# Designing a minibinder against a bacterial HutD family protein

Target, a bacterial HutD family protein: MISKAEIIKLPYSGQYKEKIYDISSPWNSSNWTWVKFLNEDLTEWCGEFRGSPRAVVVSEKHNDVLVLTSDYLYQLDCLSEELTDYESHDQYRDLAVTPLGDIILADYYHIEVKGSTLEDKKLLESPIEMDMIKFHGWSNNKLLITCDEFLNYDNHVELELDGVTLEINIKEIM

Starting binder: MKKEEFYEIMIEKLKEYVEERKEYYLKDGRTLTSSEAFELARDFFKENAKEFKKYVKNLKEAIKLIHLMVALVFLIIENN

Modelled complex:
């Protein structure tokens, strides 16, 4: 059962047991992402995914792994290690997992919460129109987010997403 | 300036923007990926934000326009 996941550099030959999660398409990039998985029994293995690396999260709530690359968003089952769903994209930039196990997904402009399936996403309201969204980790149960104000790119904004309520607010300055 | 005249100007500027950068993306026989085309269109839109503000009312319209520009980026690259 997968318990942790970490994007790594290309492993040397034979360093890990490997599994390839390729999607056949003429539009695939030539890039690959390597993810080291840690199982509950402390065994390690490596997954190989199409596209340049962006993010990976493990959701205890959904018992799945999401791997985000430049080409695809992949969903794996933690127990079977099998690919259970995927979607192509060109705009997703980041992933996070809340303290309660909810999966938060960002593209350039929007922040969404993933439900039980990849098709089940809920748009979160933001106090401003956003561009260049980036996640910076959790502090005091709040996800630190940076973005630019849309069409006002000199205005660099810090936001916080509450890990329990999922409300997004502008971070107070000073 | 009329909206059609503005779009003609922006299309020409987009062509120049892409031409200045395409060798980076196409070297060694590479093809432009969808993600790279989207980034080119987005960066162009951001660099011209003051001009686009006059004709684009909201984020939803802007996203639609950016996707149209992605299609134009592919056409510009292919027509070389």

Everything said here about structures and binding was computed rather than measured.

## Step 1: Phe38→Met and Arg42→Trp

Both swaps were in the binder's second helix. Phe38 had rested against target Gln91 and Tyr108, while Arg42 touched target Tyr108, hydrogen-bonded to Tyr109 and formed a salt bridge with Asp131.

Predicted binding was far weaker, and the starting binder remained the parent sequence. No reliable bound arrangement emerged. A bulky tryptophan may not fit this partly polar site, though the loss of the ring at 38 could also have contributed.

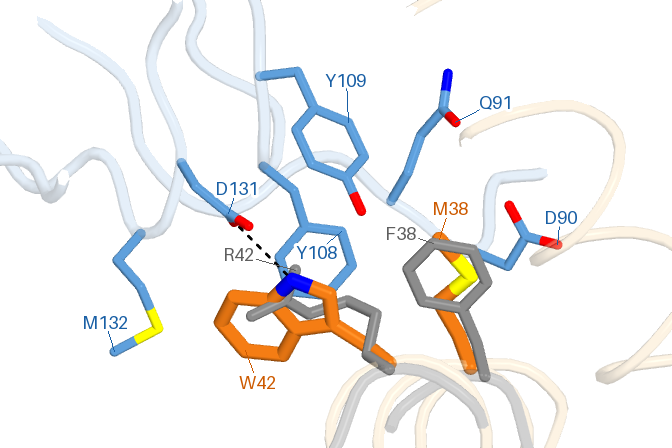
Binder swaps Arg42→Trp and Phe38→Met near target Gln91, Tyr108, Tyr109 and Asp131, with old side chains gray, new ones orange and target residues blue. Dashes in these pictures mark polar contacts in a single prediction; only those that persist from model to model count as bonds in the text.

## Step 2: Phe38→Tyr and Phe74→Tyr

Each swap added a hydroxyl to a binder ring. Phe38 had contacted target Gln91 and Tyr108; Phe74, in helix 3, had no consistent partner.

The calculation showed no real preference, so neither swap was kept. Tyr38 added a contact with target Asp90 and a hydrogen bond to Tyr109, while Tyr74 found no partner and binder Phe45 lost target Phe150. The new hydrogen bond may only have repaid the cost of taking a hydroxyl out of water.

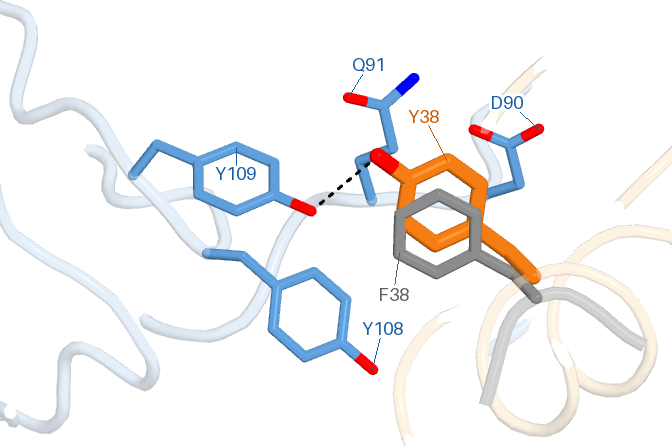
Binder Phe38→Tyr with target Asp90, Gln91, Tyr108 and Tyr109.

## Step 3: Arg42→Lys and Val56→Ile

Binder Arg42 had engaged target Tyr108, Tyr109 and Asp131. Val56, in the loop before helix 3, only grazed target Leu151.

This variant scored level with the parent sequence and was set aside. Lys42 preserved the hydrogen bond and salt bridge, apparently standing in well for arginine. Ile56 stayed peripheral, and binder Phe45 again lost target Phe150.

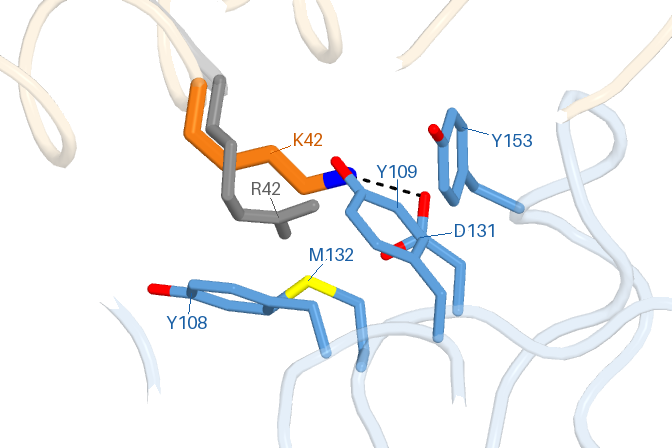
Binder Arg42→Lys with target Tyr108, Tyr109, Asp131 and Met132.

## Step 4: Ser34→Pro and Ala49→Val

Near the start of binder helix 2, Ser34 had brushed target Asp90. Farther along, Ala49 lay against target Tyr153.

Predicted binding was stronger, and this became the parent sequence. Pro34 met target Trp27, and Val49 reached both Leu151 and Tyr153. Binder Phe38 gained target Tyr109 and binder Arg42 gained Met132, although hydrogen bonds to target Arg54 and Tyr109 disappeared. Proline suits the first turn of a helix and valine offers more nonpolar surface, so either swap could have helped.

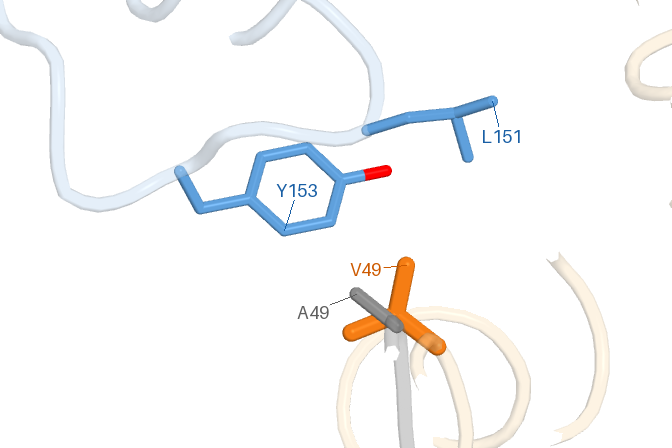
Binder Ala49→Val with target Leu151 and Tyr153.

## Step 5: Lys46→Tyr and Ile63→Thr

Binder Lys46, in helix 2, had leaned on target Tyr153, and Ile63, in helix 3, on target Tyr109.

The pair scored below the parent sequence and was dropped. Both new residues kept those partners, but binder Pro34, Phe38 and Val49 lost target Trp27, Tyr109 and Leu151, respectively. Threonine may have covered the tyrosine ring less well, or removing a positive charge near the target's aspartates may have hurt.

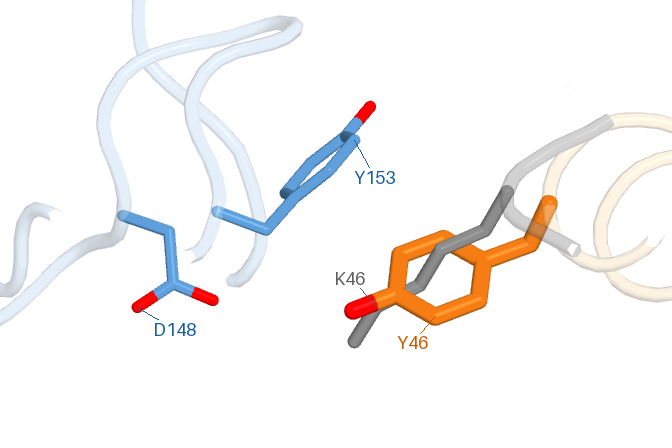
Binder Lys46→Tyr with target Asp148 and Tyr153.

## Step 6: Leu32→Lys and Phe45→Gly

Binder Leu32, in the loop before helix 2, had made only glancing contact with target Trp27. Phe45, midway along that helix, sat against target Phe150 and Leu151.

The calculation heavily disfavored this variant, which was discarded. It could not be placed on the target with any certainty. Glycine is the likelier cause, since it removes a large hydrophobic side chain and tends to destabilize helices, but the lysine was not tested separately.

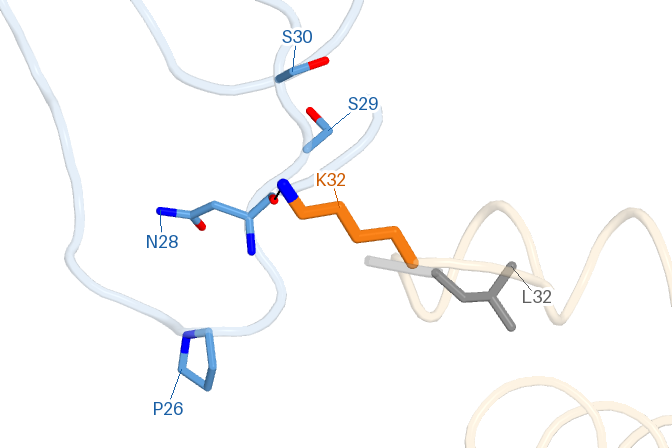
Binder Leu32→Lys with target Pro26, Asn28, Ser29 and Ser30.

## Step 7: Arg42→Gly and Glu78→Thr

Binder Arg42 had by now been touching target Tyr108, Tyr109 and Met132 while pairing with Asp131. Glu78, near the end of helix 3, had no lasting target contact.

Predicted binding was essentially unchanged, and the parent sequence stayed. Neither new residue engaged the target, and binder Leu59 lost a backbone hydrogen bond to target Glu129. However, binder Lys46, one turn from position 42, took over target Asp131 and Met132, which may explain why the arginine was dispensable.

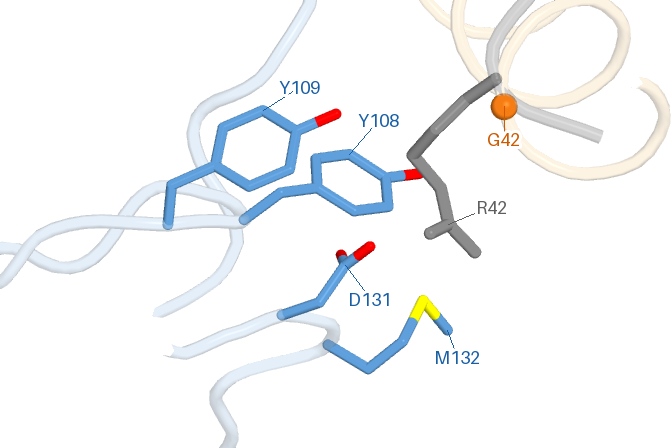
Binder Arg42→Gly with target Tyr108, Tyr109, Asp131 and Met132.

## Step 8: Arg42→His and Val56→Ile

These swaps replaced the binder arginine that spanned target Tyr108, Tyr109, Asp131 and Met132, and the loop valine that skimmed target Leu151.

The result scored above the parent sequence and replaced it. His42 fitted against all four residues and hydrogen-bonded to Asp131. Binder His67 gained a hydrogen bond to target Asp90, while binder Phe45 lost target Phe150 and binder Leu59 lost Glu129.

Ile56 remained marginal and had brought no gain alongside lysine in step 3, so histidine probably mattered more. Its compact polar ring can lie against tyrosines while donating a hydrogen bond.

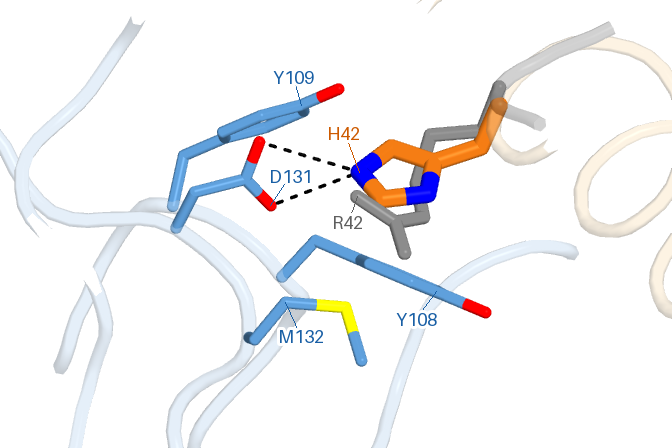
Binder Arg42→His with target Tyr108, Tyr109, Asp131 and Met132.

## Step 9: Arg30→Lys, Pro34→Ser and His42→Arg

Binder loop residue Arg30 had lacked a stable partner. Pro34 touched target Trp27 and Asp90, and His42 nestled among target Tyr108, Tyr109, Asp131 and Met132.

Predicted binding was much weaker, so all three swaps were rejected. Lys30 found no partner, Ser34 lost Trp27, and Arg42 formed a salt bridge with Asp131 but lost Met132 and its packing against Tyr109. Binder Phe38 and His67 each lost a contact too. Together, these losses suggested that close ring packing was worth more here than a charge pair.

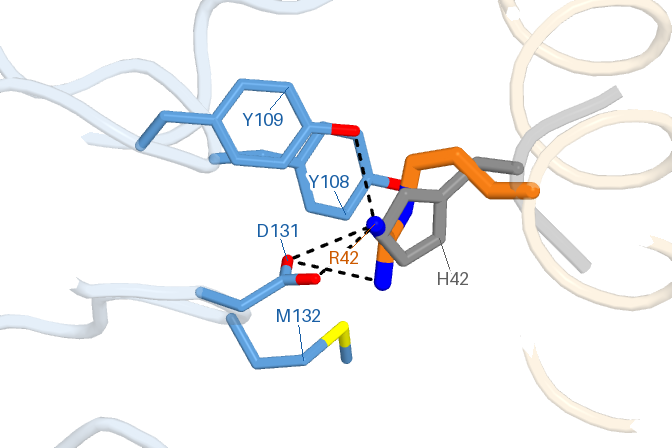
Binder His42→Arg with target Tyr108, Tyr109, Asp131 and Met132.

## Step 10: His42→Gln, Leu59→Phe and Ile66→Leu

Binder His42 had occupied the site beside target Asp131. In helix 3, Leu59 contacted target Tyr109, His110 and Phe150, while Ile66 just reached Tyr109.

The calculation disfavored the combination, and it was not kept. Phe59 added target Glu129, and Leu66 settled against Tyr109. Gln42 hydrogen-bonded to target Tyr109 and Asp131 but packed only against Tyr108, and binder Val49 and His67 lost target Leu151 and Asp90. Glutamine may have reproduced histidine's polarity without its shape, though the other swaps could share the blame.

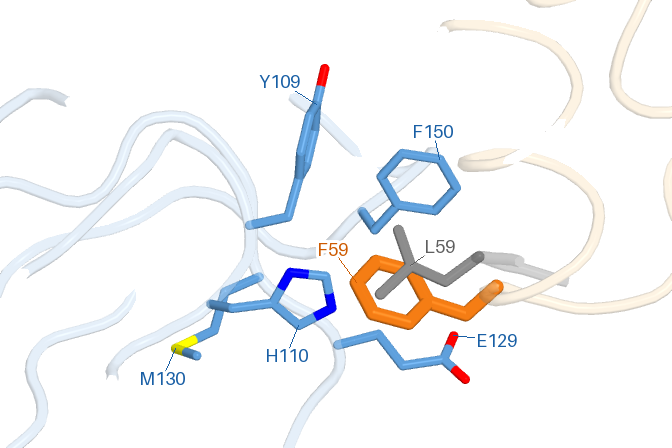
Binder Leu59→Phe with target Tyr109, His110, Glu129 and Phe150.

## Step 11: Ser35→Thr and Lys46→Arg

In binder helix 2, Ser35 had hydrogen-bonded to the backbone of target Ser70, and Lys46 lay against target Tyr153.

Predicted binding stayed about the same, leaving the parent sequence in place. Both contacts survived, and Arg46 added salt bridges to target Asp131 and Asp148. Binder Phe45 regained target Phe150, but binder Leu59 and His67 lost His110 and Asp90. These changes may have canceled out, and salt bridges exposed to water often contribute little.

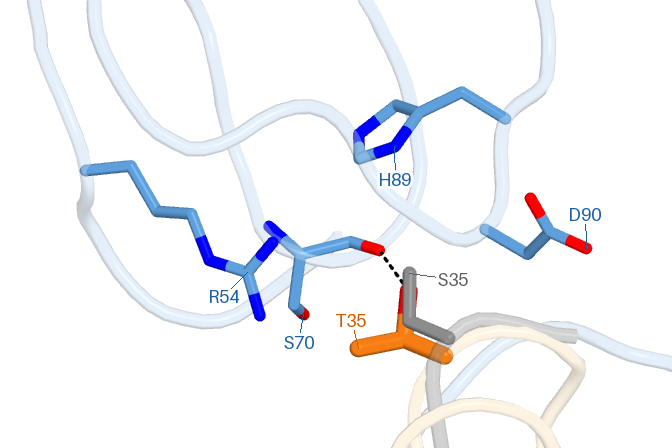
Binder Ser35→Thr with target Arg54, Ser70, His89 and Asp90.

## Step 12: Asn58→Thr, Leu59→Pro and Ile66→His

Binder Asn58, just before helix 3, had grazed target Phe150. Leu59 began that helix against target Tyr109, His110 and Phe150, and Ile66 lightly touched Tyr109.

The calculation favored this trio, making it the new parent sequence. Thr58 stayed peripheral, Pro59 met target Tyr109, Glu129 and Phe150, and His66 both packed against and hydrogen-bonded to Tyr109. Binder Phe38, His42 and Lys53 each gave up an interaction. Threonine followed by proline may have stabilized the helix start, and histidine suits tyrosine's ring and hydroxyl, but their contributions were not separated.

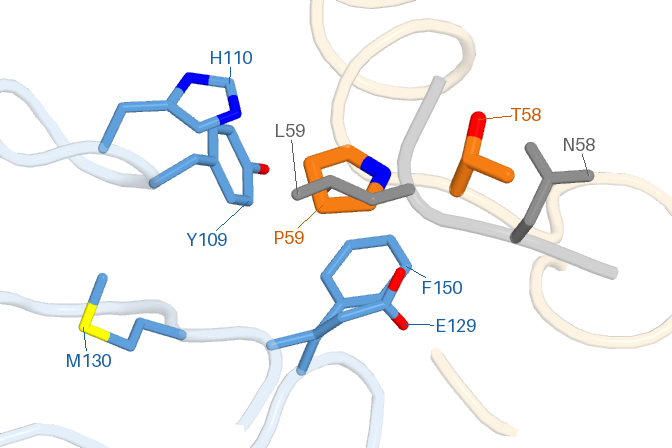
Binder Leu59→Pro and Asn58→Thr with target Tyr109, His110, Glu129 and Phe150.

## Step 13: Tyr25→Asn and Lys60→Glu

Neither binder Tyr25, in helix 1, nor Lys60, in helix 3, had made persistent contact with the target.

The variant scored about even with the parent sequence and was not carried forward. Asn25 still had no partner, while Glu60 hydrogen-bonded to target His110. That bond, at the edge of the interface, probably faced too much competition from water to help.

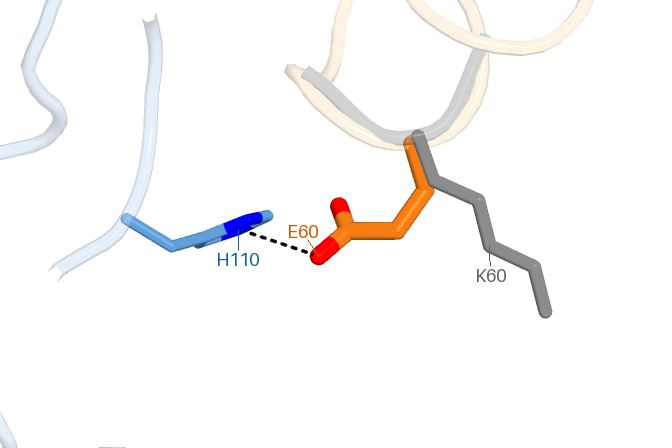
Binder Lys60→Glu with target His110.

## Step 14: Phe38→Met, Ala62→Ser and His66→Val

Binder Phe38 had covered target Asp90, Gln91 and Tyr108. In helix 3, Ala62 sat against target Phe150, and His66 held Tyr109 through packing and a hydrogen bond.

Predicted binding was weaker, and the swaps were dropped. Met38 traded Gln91 for Tyr109, Ser62 put a hydroxyl-bearing side chain against Phe150, and Val66 hardly reached Tyr109. Binder Pro59 also lost that tyrosine. A looser hold on it plausibly outweighed contacts gained along helix 2.

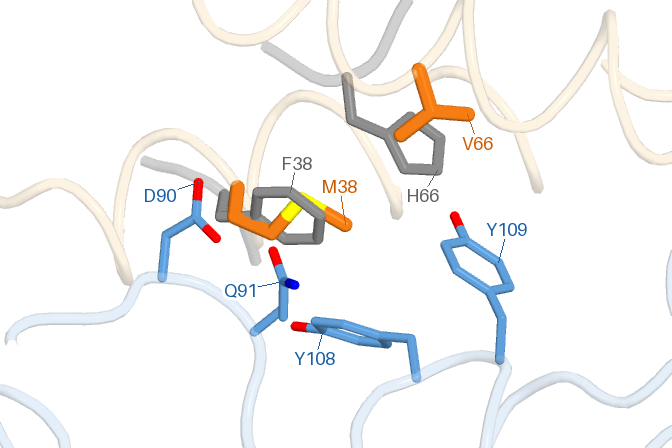
Binder Phe38→Met and His66→Val with target Asp90, Gln91, Tyr108 and Tyr109.

## Step 15: Ser35→Asp and Lys57→Met

Binder Ser35 had hydrogen-bonded to target Arg54 and the backbone of Ser70. Lys57, in a binder loop, only skirted target Glu129, Phe150 and Leu151.

This pair scored below the parent sequence and was left behind. Asp35 formed salt bridges with target Arg54 and Arg93 but lost the backbone hydrogen bond, while Met57 stayed marginal. Serine and threonine had both made that bond, so the hydroxyl may matter, although losing the charge at 57 could also have hurt.

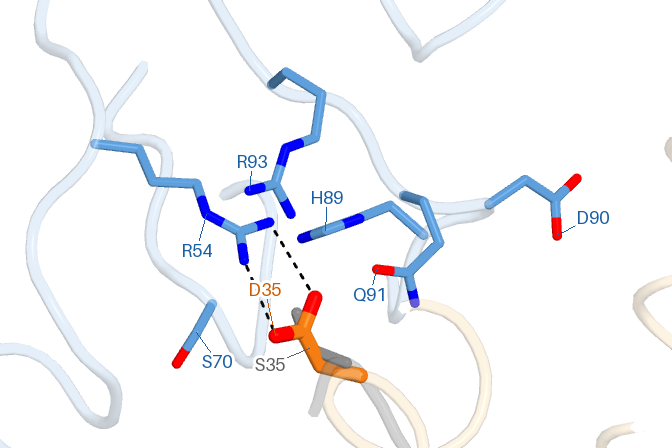
Binder Ser35→Asp with target Arg54, Ser70, Asp90 and Arg93.

## Step 16: Val49→Thr and Ala62→Leu

Binder Val49 had spanned target Leu151 and Tyr153, and Ala62 was tucked against target Phe150.

The design scored far below the parent sequence and was rejected. The more polar Thr49 lost Leu151, while Leu62 kept Phe150. Binder His42, Pro59 and His66 all stopped packing against target Tyr109. The larger leucine may have wedged the surfaces apart, though its effect was not isolated.

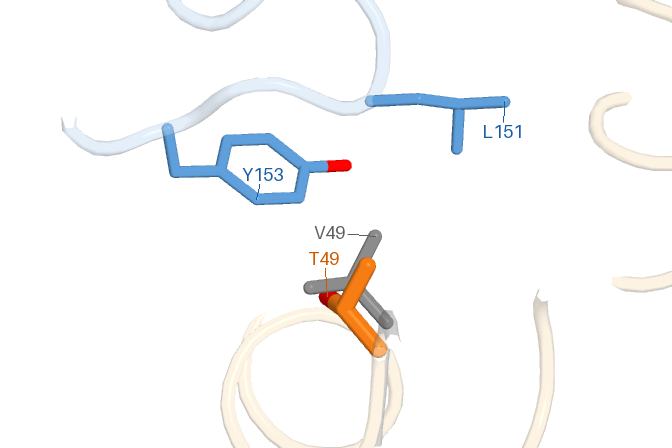
Binder Val49→Thr with target Leu151 and Tyr153.

## The best design and what this target wants

The best design came from step 12 and was predicted to bind much more strongly than the starting binder, with a confidently modelled interface. It carried Ser34→Pro, Arg42→His, Ala49→Val, Val56→Ile, Asn58→Thr, Leu59→Pro and Ile66→His.

Final binder: MKKEEFYEIMIEKLKEYVEERKEYYLKDGRTLTPSEAFELAHDFFKENVKEFKKYIKTPKEAIKLHHLMVALVFLIIENN

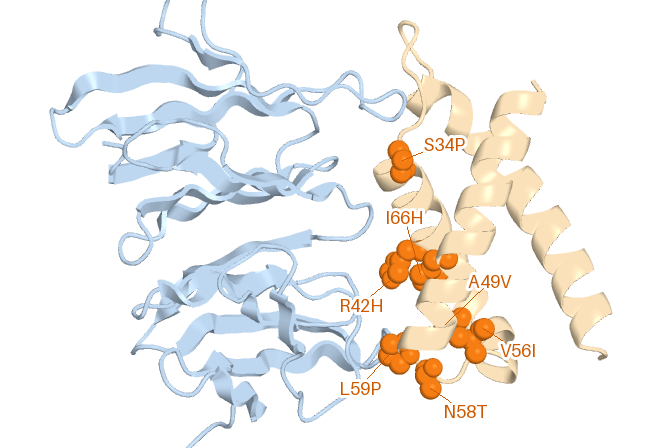
The final complex, with the target pale blue, the binder pale orange and side chains that differ from the start as orange spheres.

The predictions favored surrounding target Tyr109 with binder His42, Pro59, Ile63 and His66, the histidines supplying both packing and hydrogen bonds. They also favored nonpolar cover for target Phe150, Leu151 and Tyr153: a large ring at binder position 45, valine at 49 and a small alanine at 62. At the other end, the preferred binder had proline at 34 against target Trp27, a small hydroxyl side chain at 35 beside Ser70, and an aromatic ring at 38 against Tyr108.

Since swaps were tested in groups, the warnings are inferences. The calculations argued against tryptophan at binder position 42, glycine at 45, bulk at 62, aspartate at 35 and polar replacements at 49, 62 or 63. Extra salt bridges and peripheral hydrogen bonds did not by themselves signal stronger predicted binding, so they are a poor trade for close packing around the target's aromatic residues.